# A nanobody against a PadR domain

The surface this nanobody covers is a patch of beta strands, bordered by helices and short loops, on a PadR N-terminal domain-containing transcription regulator from the Terrabacteria group. All structures and outcomes here are computed predictions, with no experimental check.

Target sequence: MRDNVSGGALTETSLLVLLSVYEELHGYGIKLFIEEKTKGRVVLGMGTLYGAIKNLSKKGWIAESSREDGKINYIITEEGKEQVNNEKIRLKRLQNLIDEIGGESNDKN

Starting binder: EVQLVESGGGLVQAGGSLRLSCVASGIIVDDSQIAWYRQPPGNERDWVATIVRRSIVYADSVKGRFTVSRDNAKNTLYLQMNSLEPEDTATYYCWDYDNRIWGQGTLVTVSS

This is the structural model for those sequences.
């Protein structure tokens, strides 16, 4: 299990699952949300998806919030939102480093 | 063996308060994802709140009126219910996410 509390990166799967549950969503809905938002680039198998959900739940970044019989819904916690924000900052810093060493994209537009 | 035992239910007047307890054995409450659910008479089970690590999430219908807390020394989860309304009438259950275990429930009746 990856420990992101110490400042490590989120996996792409973890980030996408977190983003998908800013509003309550059940597992299959999470899969469809990710497919739609990534325009089909990311298609998770159900085993991978529920493995990620279990991992994020154990970290306290998402919670079960079932509202209807027969469906388990998930919702991001405040700690989960903090992790998304930390990842956003990390990615921005990496983007800046890529621009510095590999070329600048912002100045040319 | 994992067990969850709810208590503290009873009859209360609208506007009143009640505190429910969920005593756990076989798990450590502080290390677990545990939720409160309720089942109104003749209706399906509704989610009330979940505690996981330092985070607590509430259903919109109870936000601001209900508060979840832990007593780690007693391995107990509490649900403080304030400003109770007749629609809060239900059997209240604990749910442990990892072991998929329900408690037996405690009945709360709110009279108008």
């Amino acid at each position: 299990m990856r420990d992101n509390v110490s400042g490590g990166a989120l996996t792409e799967t973890s980030l996408l699952v977190l983003l998908s549950v800013y509003e309550e969503l059940h597992g299959y809905g999470i899969k469809l949300f990710i497919e739609e938002k990534t325009k089909g680039r990311v298609v998770l198998g159900m085993g991978t998806l529920y493995g990620a959900i279990k991992n994020l739940s154990k970290k306290g970044w998402i919670a079960e919030s079932s509202r209807e019989d027969g469906k388990i819904n998930y919702i991001i916690t405040e700690e989960g939102k903090e992790q998304v924000n930390n990842e956003k900052i990390r990615l921005k810093r990496l983007q800046n480093l890529i621009d510095e060493i590999g070329g600048e994209s912002n100045d040319k537009n | 063996e994992v067990q969850l035992v709810e208590s503290g239910g009873g009859l209360v007047q609208a506007g009143g308060s009640l505190r429910l307890s969920c005593v756990a054995s076989g798990i450590i409450v502080d290390d677990s994802q545990i939720a409160w659910y309720r089942q109104p008479p003749g209706n399906e089970r509704d989610w009330v709140a979940t505690i996981v690590r330092r985070s607590i999430v509430y259903a919109d219908s109870v936000k601001g009126r209900f508060t979840v807390s832990r007593d780690n020394a007693k391995n107990t989860l509490y649900l403080q219910m304030n400003s109770l309304e007749p629609e809060d009438t239900a059997t209240y259950y604990c749910w442990d996410y990892d072991n998929r275990i329900w408690g037996q429930g405690t009945l709360v009746t709110v009279s108008s």

Residues are numbered sequentially along each chain, without an antibody numbering scheme. At the start, the binder's Gln33, Trp47 and Thr50 hydrogen-bond to the backbone of target Glu64, while CDR2 lies against target Gly60 and Glu79. Each variant is compared with the parent sequence, the best design up to that point.

## CDR3 and CDR2 around the target's Lys58

What is the effect of p.Asp98Leu on binding?

Prediction: Neutral, so the parent sequence stays. In CDR3, Asp98 forms a salt bridge with target Lys58, whereas leucine packs against that lysine, perhaps an even trade. Elsewhere, the binder's Arg100 comes near the like-charged target Arg67.

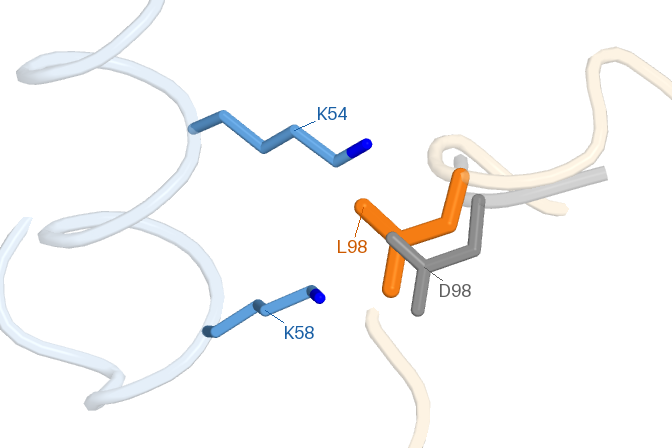
Close-up of p.Asp98Leu, with the old side chain gray, the new one orange, and target Lys54 and Lys58 blue. Here and below, any dashes link polar atoms that lie close in one sampled model; the text goes by what most predictions agree on, which may be fewer bonds.

What does p.Ser55Thr do to binding?

Prediction: It impairs binding. Ser55 in CDR2 rests on target Thr77 and hydrogen-bonds to target Glu79. Threonine keeps a hydroxyl, yet the variant cannot be placed reliably, suggesting little room for the added methyl group.

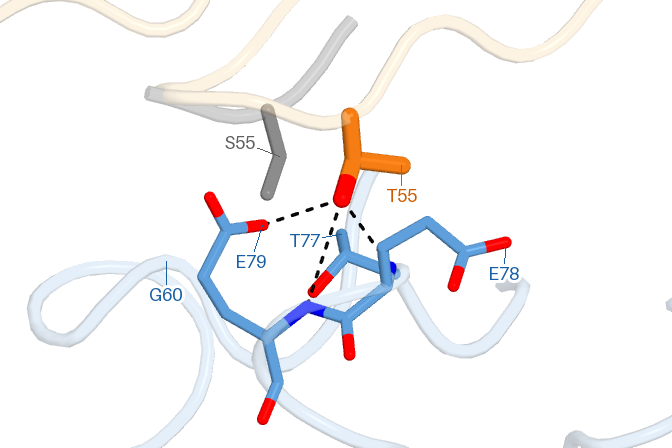
The p.Ser55Thr substitution with target Gly60, Thr77 and Glu79.

Would p.Arg53Gly hurt the binder's grip?

Prediction: Yes, it would weaken binding. Arg53 in CDR2 hydrogen-bonds to the backbone of target Lys58 and lies against target Gly60. Glycine removes the side chain and may loosen the loop, which could explain the variant's uncertain position.

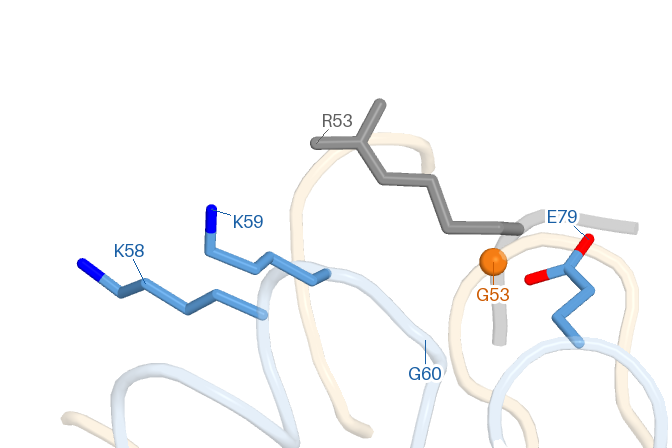
The p.Arg53Gly substitution with target Lys58, Lys59 and Gly60.

## CDR3 and CDR1 over the target's strands

Does p.Arg100Gln outperform the parent sequence in binding?

Prediction: Yes, and it becomes the new parent sequence. Arg100 in CDR3 only grazes target Ile72, and glutamine only grazes target Arg67. The binder's Trp95 gains packing against Arg67, while its Tyr37 loses contact with target Ser66. Removing a positive charge near Arg67 may be what helps.

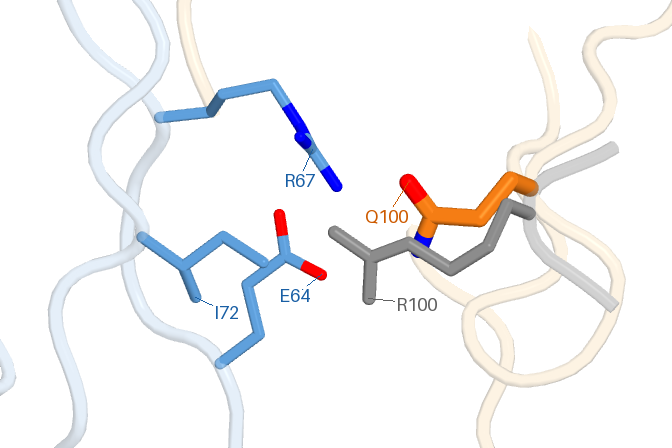
The p.Arg100Gln substitution with target Glu64, Arg67 and Ile72.

Is the joint effect of p.Gln33Leu, p.Trp95Leu and p.Tyr97His on affinity positive, negative or null?

Prediction: Strongly negative. In the parent sequence, Gln33 of CDR1 hydrogen-bonds to target Ser57 and the Glu64 backbone. In CDR3, Trp95 bonds to target Glu64, and Tyr97 lies against target Ile72 and Tyr74. Leucine side chains cannot make hydrogen bonds, but with no dependable model of the complex, no single substitution can be blamed.

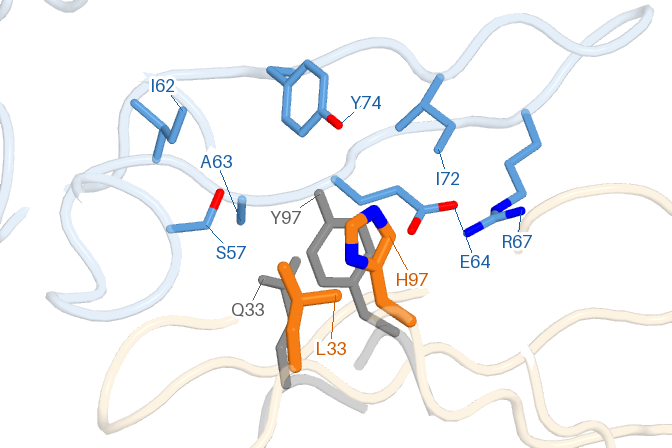
The p.Tyr97His and p.Gln33Leu substitutions with target Ser57, Glu64, Ile72 and Tyr74.

## CDR2 from the target's Gly60 to Glu79

In which direction does p.Arg54Ile push binding?

Prediction: Downward. Arg54 packs against target Glu79 and forms a salt bridge with it, whereas the isoleucine variant finds no clear placement. A branched, nonpolar side chain probably suits this acidic neighbor less than a long, flexible, positive one.

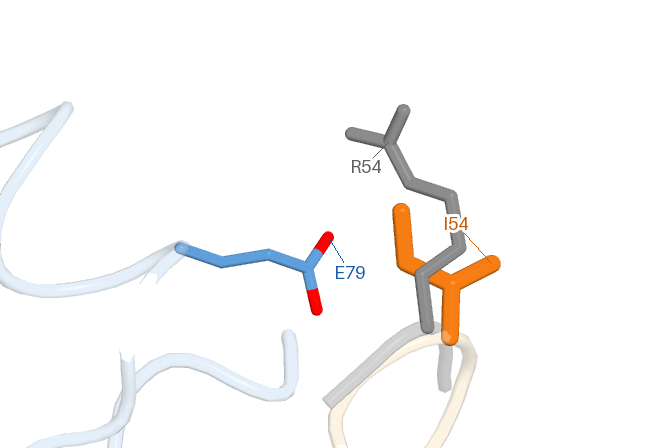
The p.Arg54Ile substitution with target Glu79.

What is the effect of p.Thr50His on binding, in brief?

Prediction: Strongly negative. Thr50 sits against target Ala63 and hydrogen-bonds to the backbone of target Glu64. The variant's orientation is unresolved, plausibly because a histidine ring is too large for a position so close to the strand.

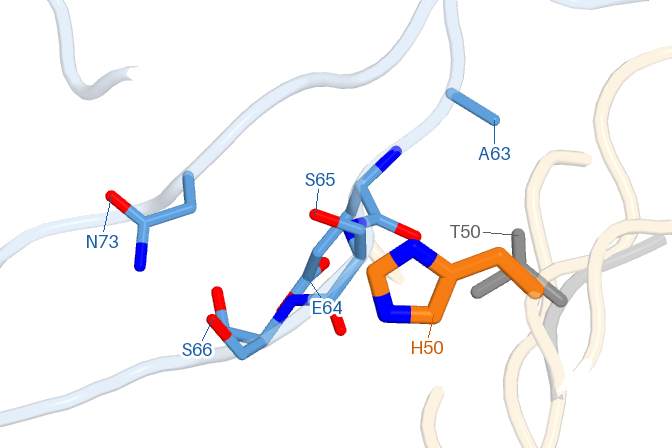
The p.Thr50His variant laid onto the earlier design's pose, with target Ala63, Glu64 and Ser65.

What does p.Val57Tyr do to binding?

Prediction: It impairs binding. Val57 makes a compact hydrophobic contact with target Ile75. Tyrosine is much larger and has a polar tip, so crowding may be why the variant has no reliable fit.

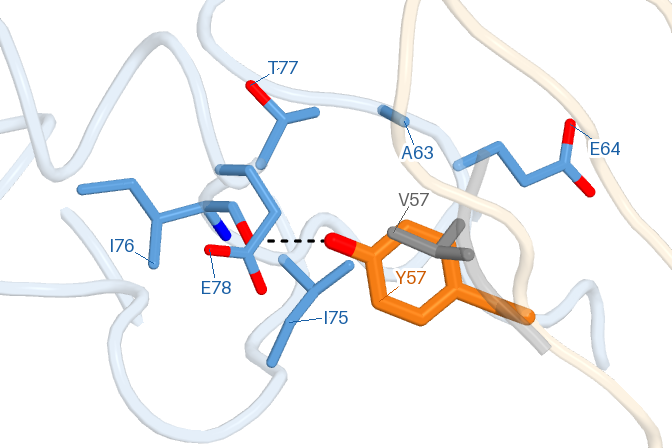
The p.Val57Tyr substitution with target Ala63, Ile75 and Thr77.

Would p.Arg53Gln, p.Arg54His and p.Ser55Phe together hurt the binder's grip?

Prediction: Yes, they would greatly weaken binding. The original trio spans target Lys59, Gly60, Thr77 and Glu79. The variant, which cannot be positioned with confidence, gives up two arginines and swaps a small hydroxyl side chain for a large ring. Any of these could contribute.

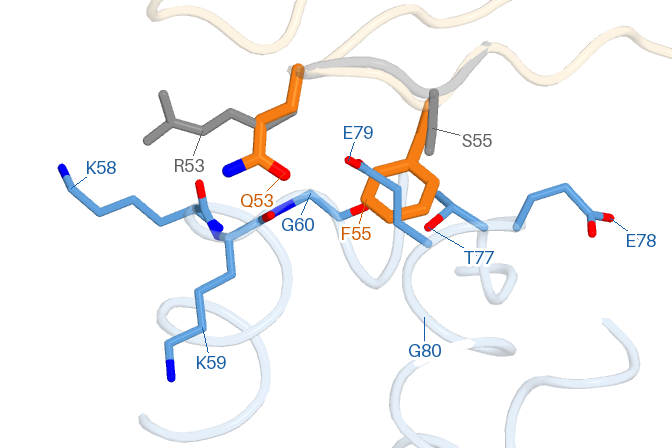
The p.Ser55Phe and p.Arg53Gln substitutions laid onto the earlier design's pose, with target Gly60, Thr77 and Glu79.

Does the variant with p.Arg53Gly, p.Arg54Ile and p.Ser55Met outperform the parent sequence?

Prediction: No, it underperforms. Its placement is uncertain, and neither new side chain at 54 or 55 can reproduce the polar contacts with target Glu79. The substitutions at 53 and 54 are each unfavorable alone, so methionine's share is unknown.

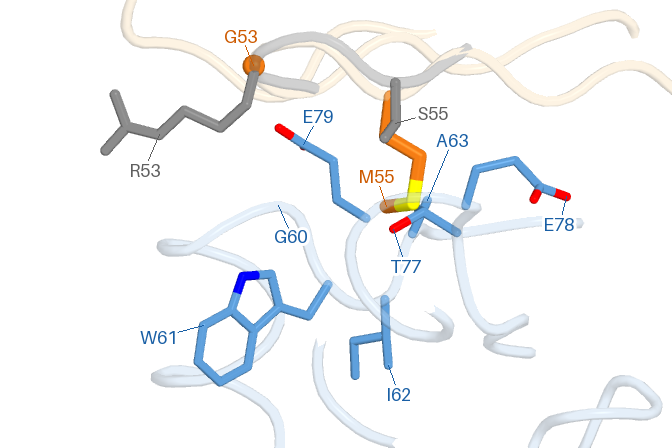
The p.Ser55Met and p.Arg53Gly substitutions laid onto the earlier design's pose, with target Gly60, Thr77 and Glu79.

## CDR3 near the target's Arg67 and Tyr74, together with CDR2

Is the effect of p.Gln100Val on affinity positive, negative or null?

Prediction: Strongly negative. Gln100 merely brushes target Arg67, too light a contact to explain why the valine variant has no dependable placement. A branched, nonpolar residue may suit the loop's shape or its charged surroundings poorly.

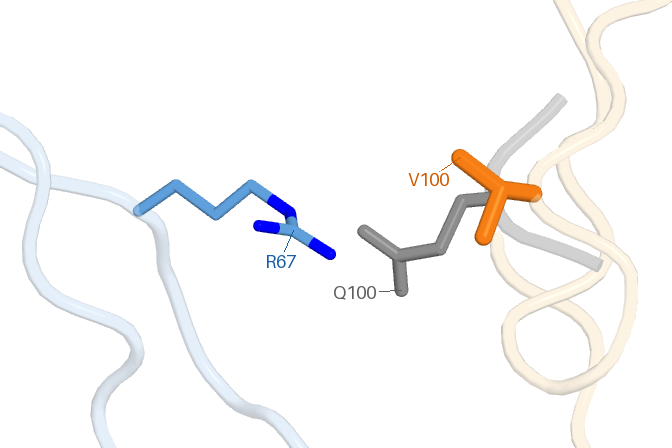
The p.Gln100Val substitution with target Arg67.

In which direction do p.Val52Leu, p.Arg54Lys and p.Tyr97Phe together push binding?

Prediction: Sharply downward. Leucine adds bulk where Val52 meets target Gly60, lysine shortens the positive side chain facing target Glu79, and phenylalanine lacks the hydroxyl of Tyr97, which hydrogen-bonds to target Tyr74. Each change is conservative, yet the complex is unresolved and the cause cannot be isolated.

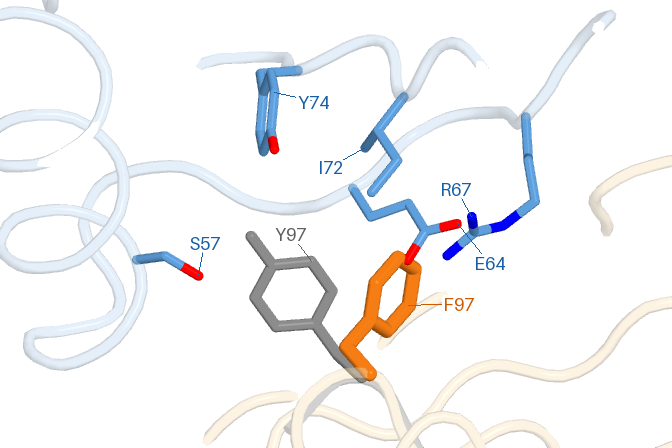
The p.Tyr97Phe substitution laid onto the earlier design's pose, with target Glu64, Ile72 and Tyr74.

What is the joint effect of p.Arg53Met, p.Ser55Ile and p.Tyr97Leu, in brief?

Prediction: Strongly negative. Nonpolar side chains replace the binder's arginine beside target Lys59 and Gly60, its serine bonded to target Glu79, and its tyrosine bonded to target Tyr74. No trustworthy arrangement emerges. The result fits a need for a small residue at 55, without proving it.

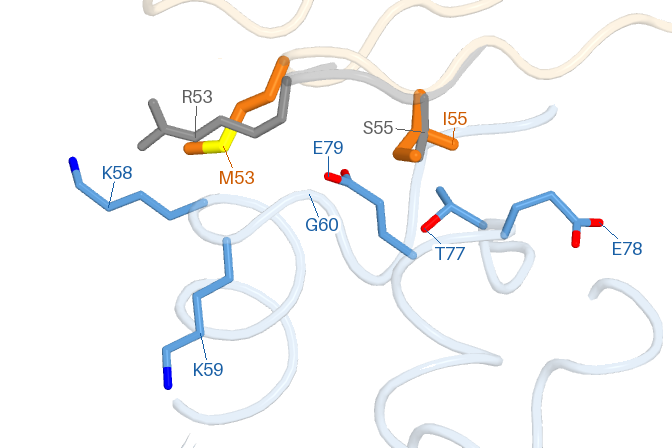
The p.Ser55Ile and p.Arg53Met substitutions laid onto the earlier design's pose, with target Gly60, Thr77 and Glu79.

What does p.Gln100Glu do to binding?

Prediction: It leaves binding about unchanged, and Gln100 is kept. Glutamate makes no lasting contact, even with the oppositely charged target Arg67 that glutamine brushes, and the binder's Gln33 loses its bond to target Ser57. The position seems to accept a polar side chain of this shape, with no reward for negative charge.

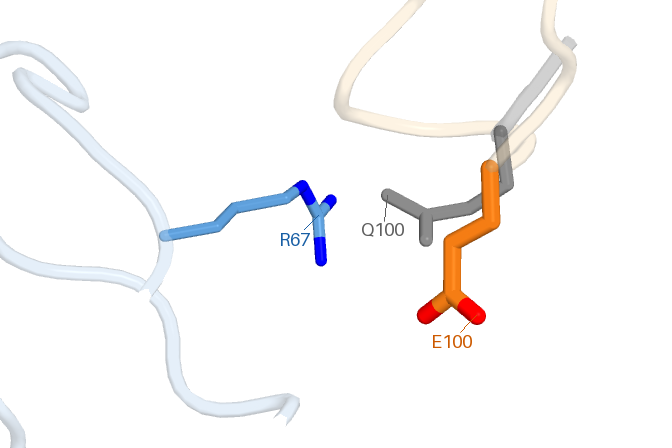
The p.Gln100Glu substitution with target Arg67.

Would p.Arg54Lys, p.Trp95Leu and p.Asp98Leu together hurt the binder's grip?

Prediction: No, they would greatly improve it, and all three enter the parent sequence. Lys54 still packs against target Glu79, with a backbone hydrogen bond replacing the salt bridge. Leu95 only skims target Glu64 and Arg67, where tryptophan made firmer contacts. Leu98 packs against target Lys58, whereas Asp98 has no stable partner in the preceding parent sequence.

The binder's Gln33 also trades its earlier bond to target Ser57 for bonds to the backbone of Ser57 and Ile62, suggesting a closer seating. Credit belongs to the set, since Leu98 alone is neutral in the starting design, and Lys54 and Leu95 each also appear in an unfavorable combination.

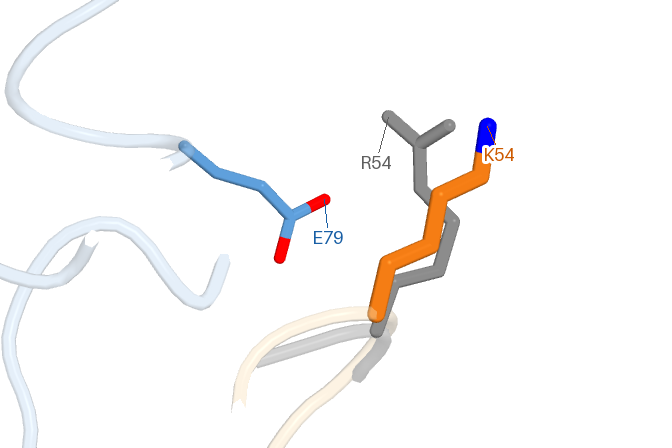
The p.Arg54Lys substitution with target Glu79.

Does p.Tyr97Ala outperform the parent sequence in binding?

Prediction: Yes, and it is carried forward. Tyr97 touches target Ser57, Glu64, Ile72 and Tyr74, with a hydrogen bond to the last. Alanine keeps only the Glu64 contact, while the binder's Leu98 now reaches Ser57. Removing the ring may let CDR3 settle better. Histidine, phenylalanine and leucine appear here only alongside other substitutions, so they offer no clean comparison.

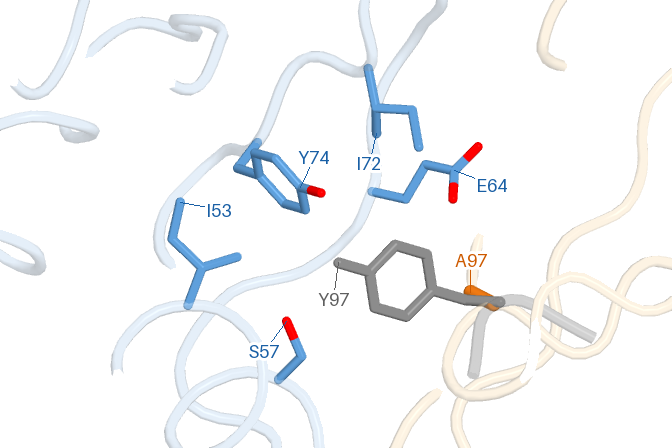
The p.Tyr97Ala substitution with target Ser57, Glu64, Ile72 and Tyr74.

## Positions in CDR2 and CDR1

Is the effect of p.Ile56Thr on affinity positive, negative or null?

Prediction: Null, so Ile56 stays. Neither side chain at this CDR2 position keeps contact with the target, which probably explains why the added polarity matters so little.

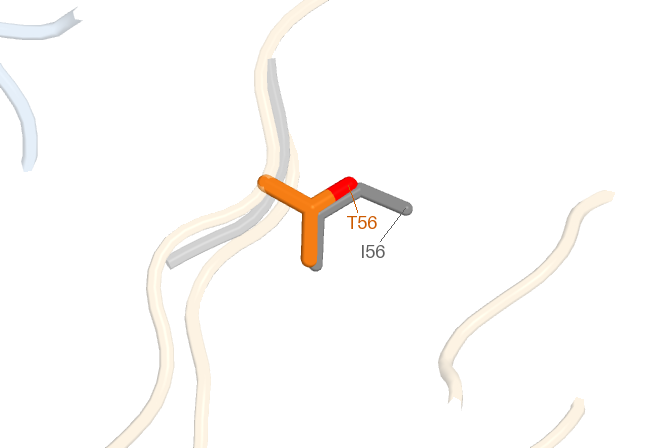
The p.Ile56Thr substitution, with no target residue close enough to be drawn.

In which direction does p.Asp30Glu push binding?

Prediction: Nowhere to speak of, so Asp30 stays. Glutamate lengthens this CDR1 side chain and keeps its charge, but neither residue engages the target consistently.

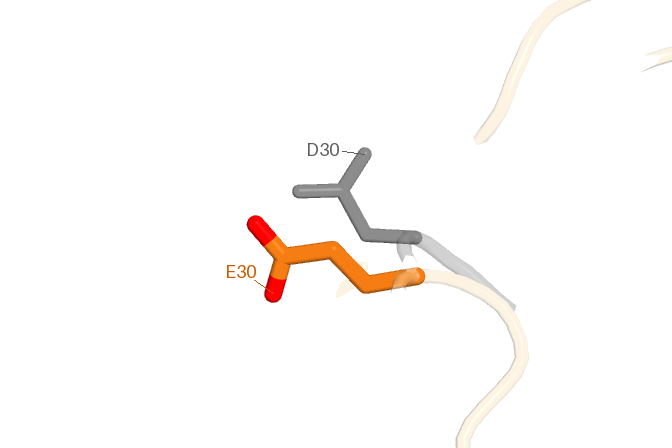
The p.Asp30Glu substitution, with no target residue near enough to show.

## The whole interface

The best design carries p.Arg54Lys, p.Trp95Leu, p.Tyr97Ala, p.Asp98Leu and p.Arg100Gln. It is predicted to bind far better than the starting design, and its interface is modelled with confidence.

Final binder: EVQLVESGGGLVQAGGSLRLSCVASGIIVDDSQIAWYRQPPGNERDWVATIVRKSIVYADSVKGRFTVSRDNAKNTLYLQMNSLEPEDTATYYCLDALNQIWGQGTLVTVSS

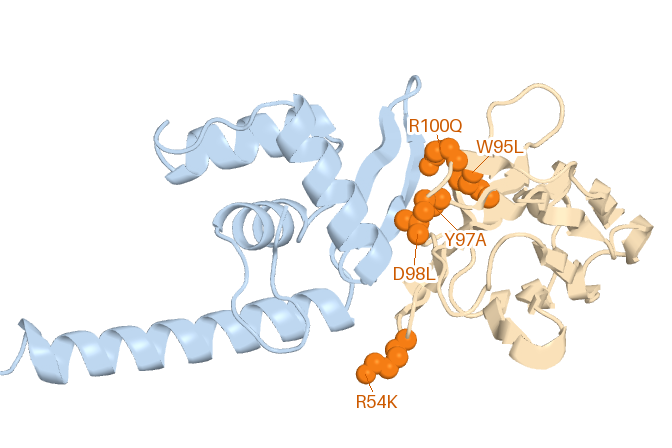
The final complex, with the target pale blue, the binder pale orange, and side chains that differ from the start as orange spheres.

The predictions favor a polar network centered on target Glu64. The binder's Gln33, Trp47 and Thr50 hydrogen-bond to its backbone, and in the final model Tyr37 and Gln100 bond to both Glu64 and target Arg67. Binder position 100 does best with glutamine or glutamate, less well with arginine, and poorly with valine.

In CDR2, they favor keeping Val52 and Arg53 against target Gly60, a long positive residue at 54 beside target Glu79, and a small serine at 55 against target Thr77 and Glu79. In CDR3, they favor alanine at 97 against target Glu64, accompanied by Leu95 and by a Leu98 that packs against target Ser57 and Lys58.

The changes to avoid, on these predictions, are added bulk at binder positions 50, 55 and 57, glycine at 53, and branched nonpolar residues at 54 and 100.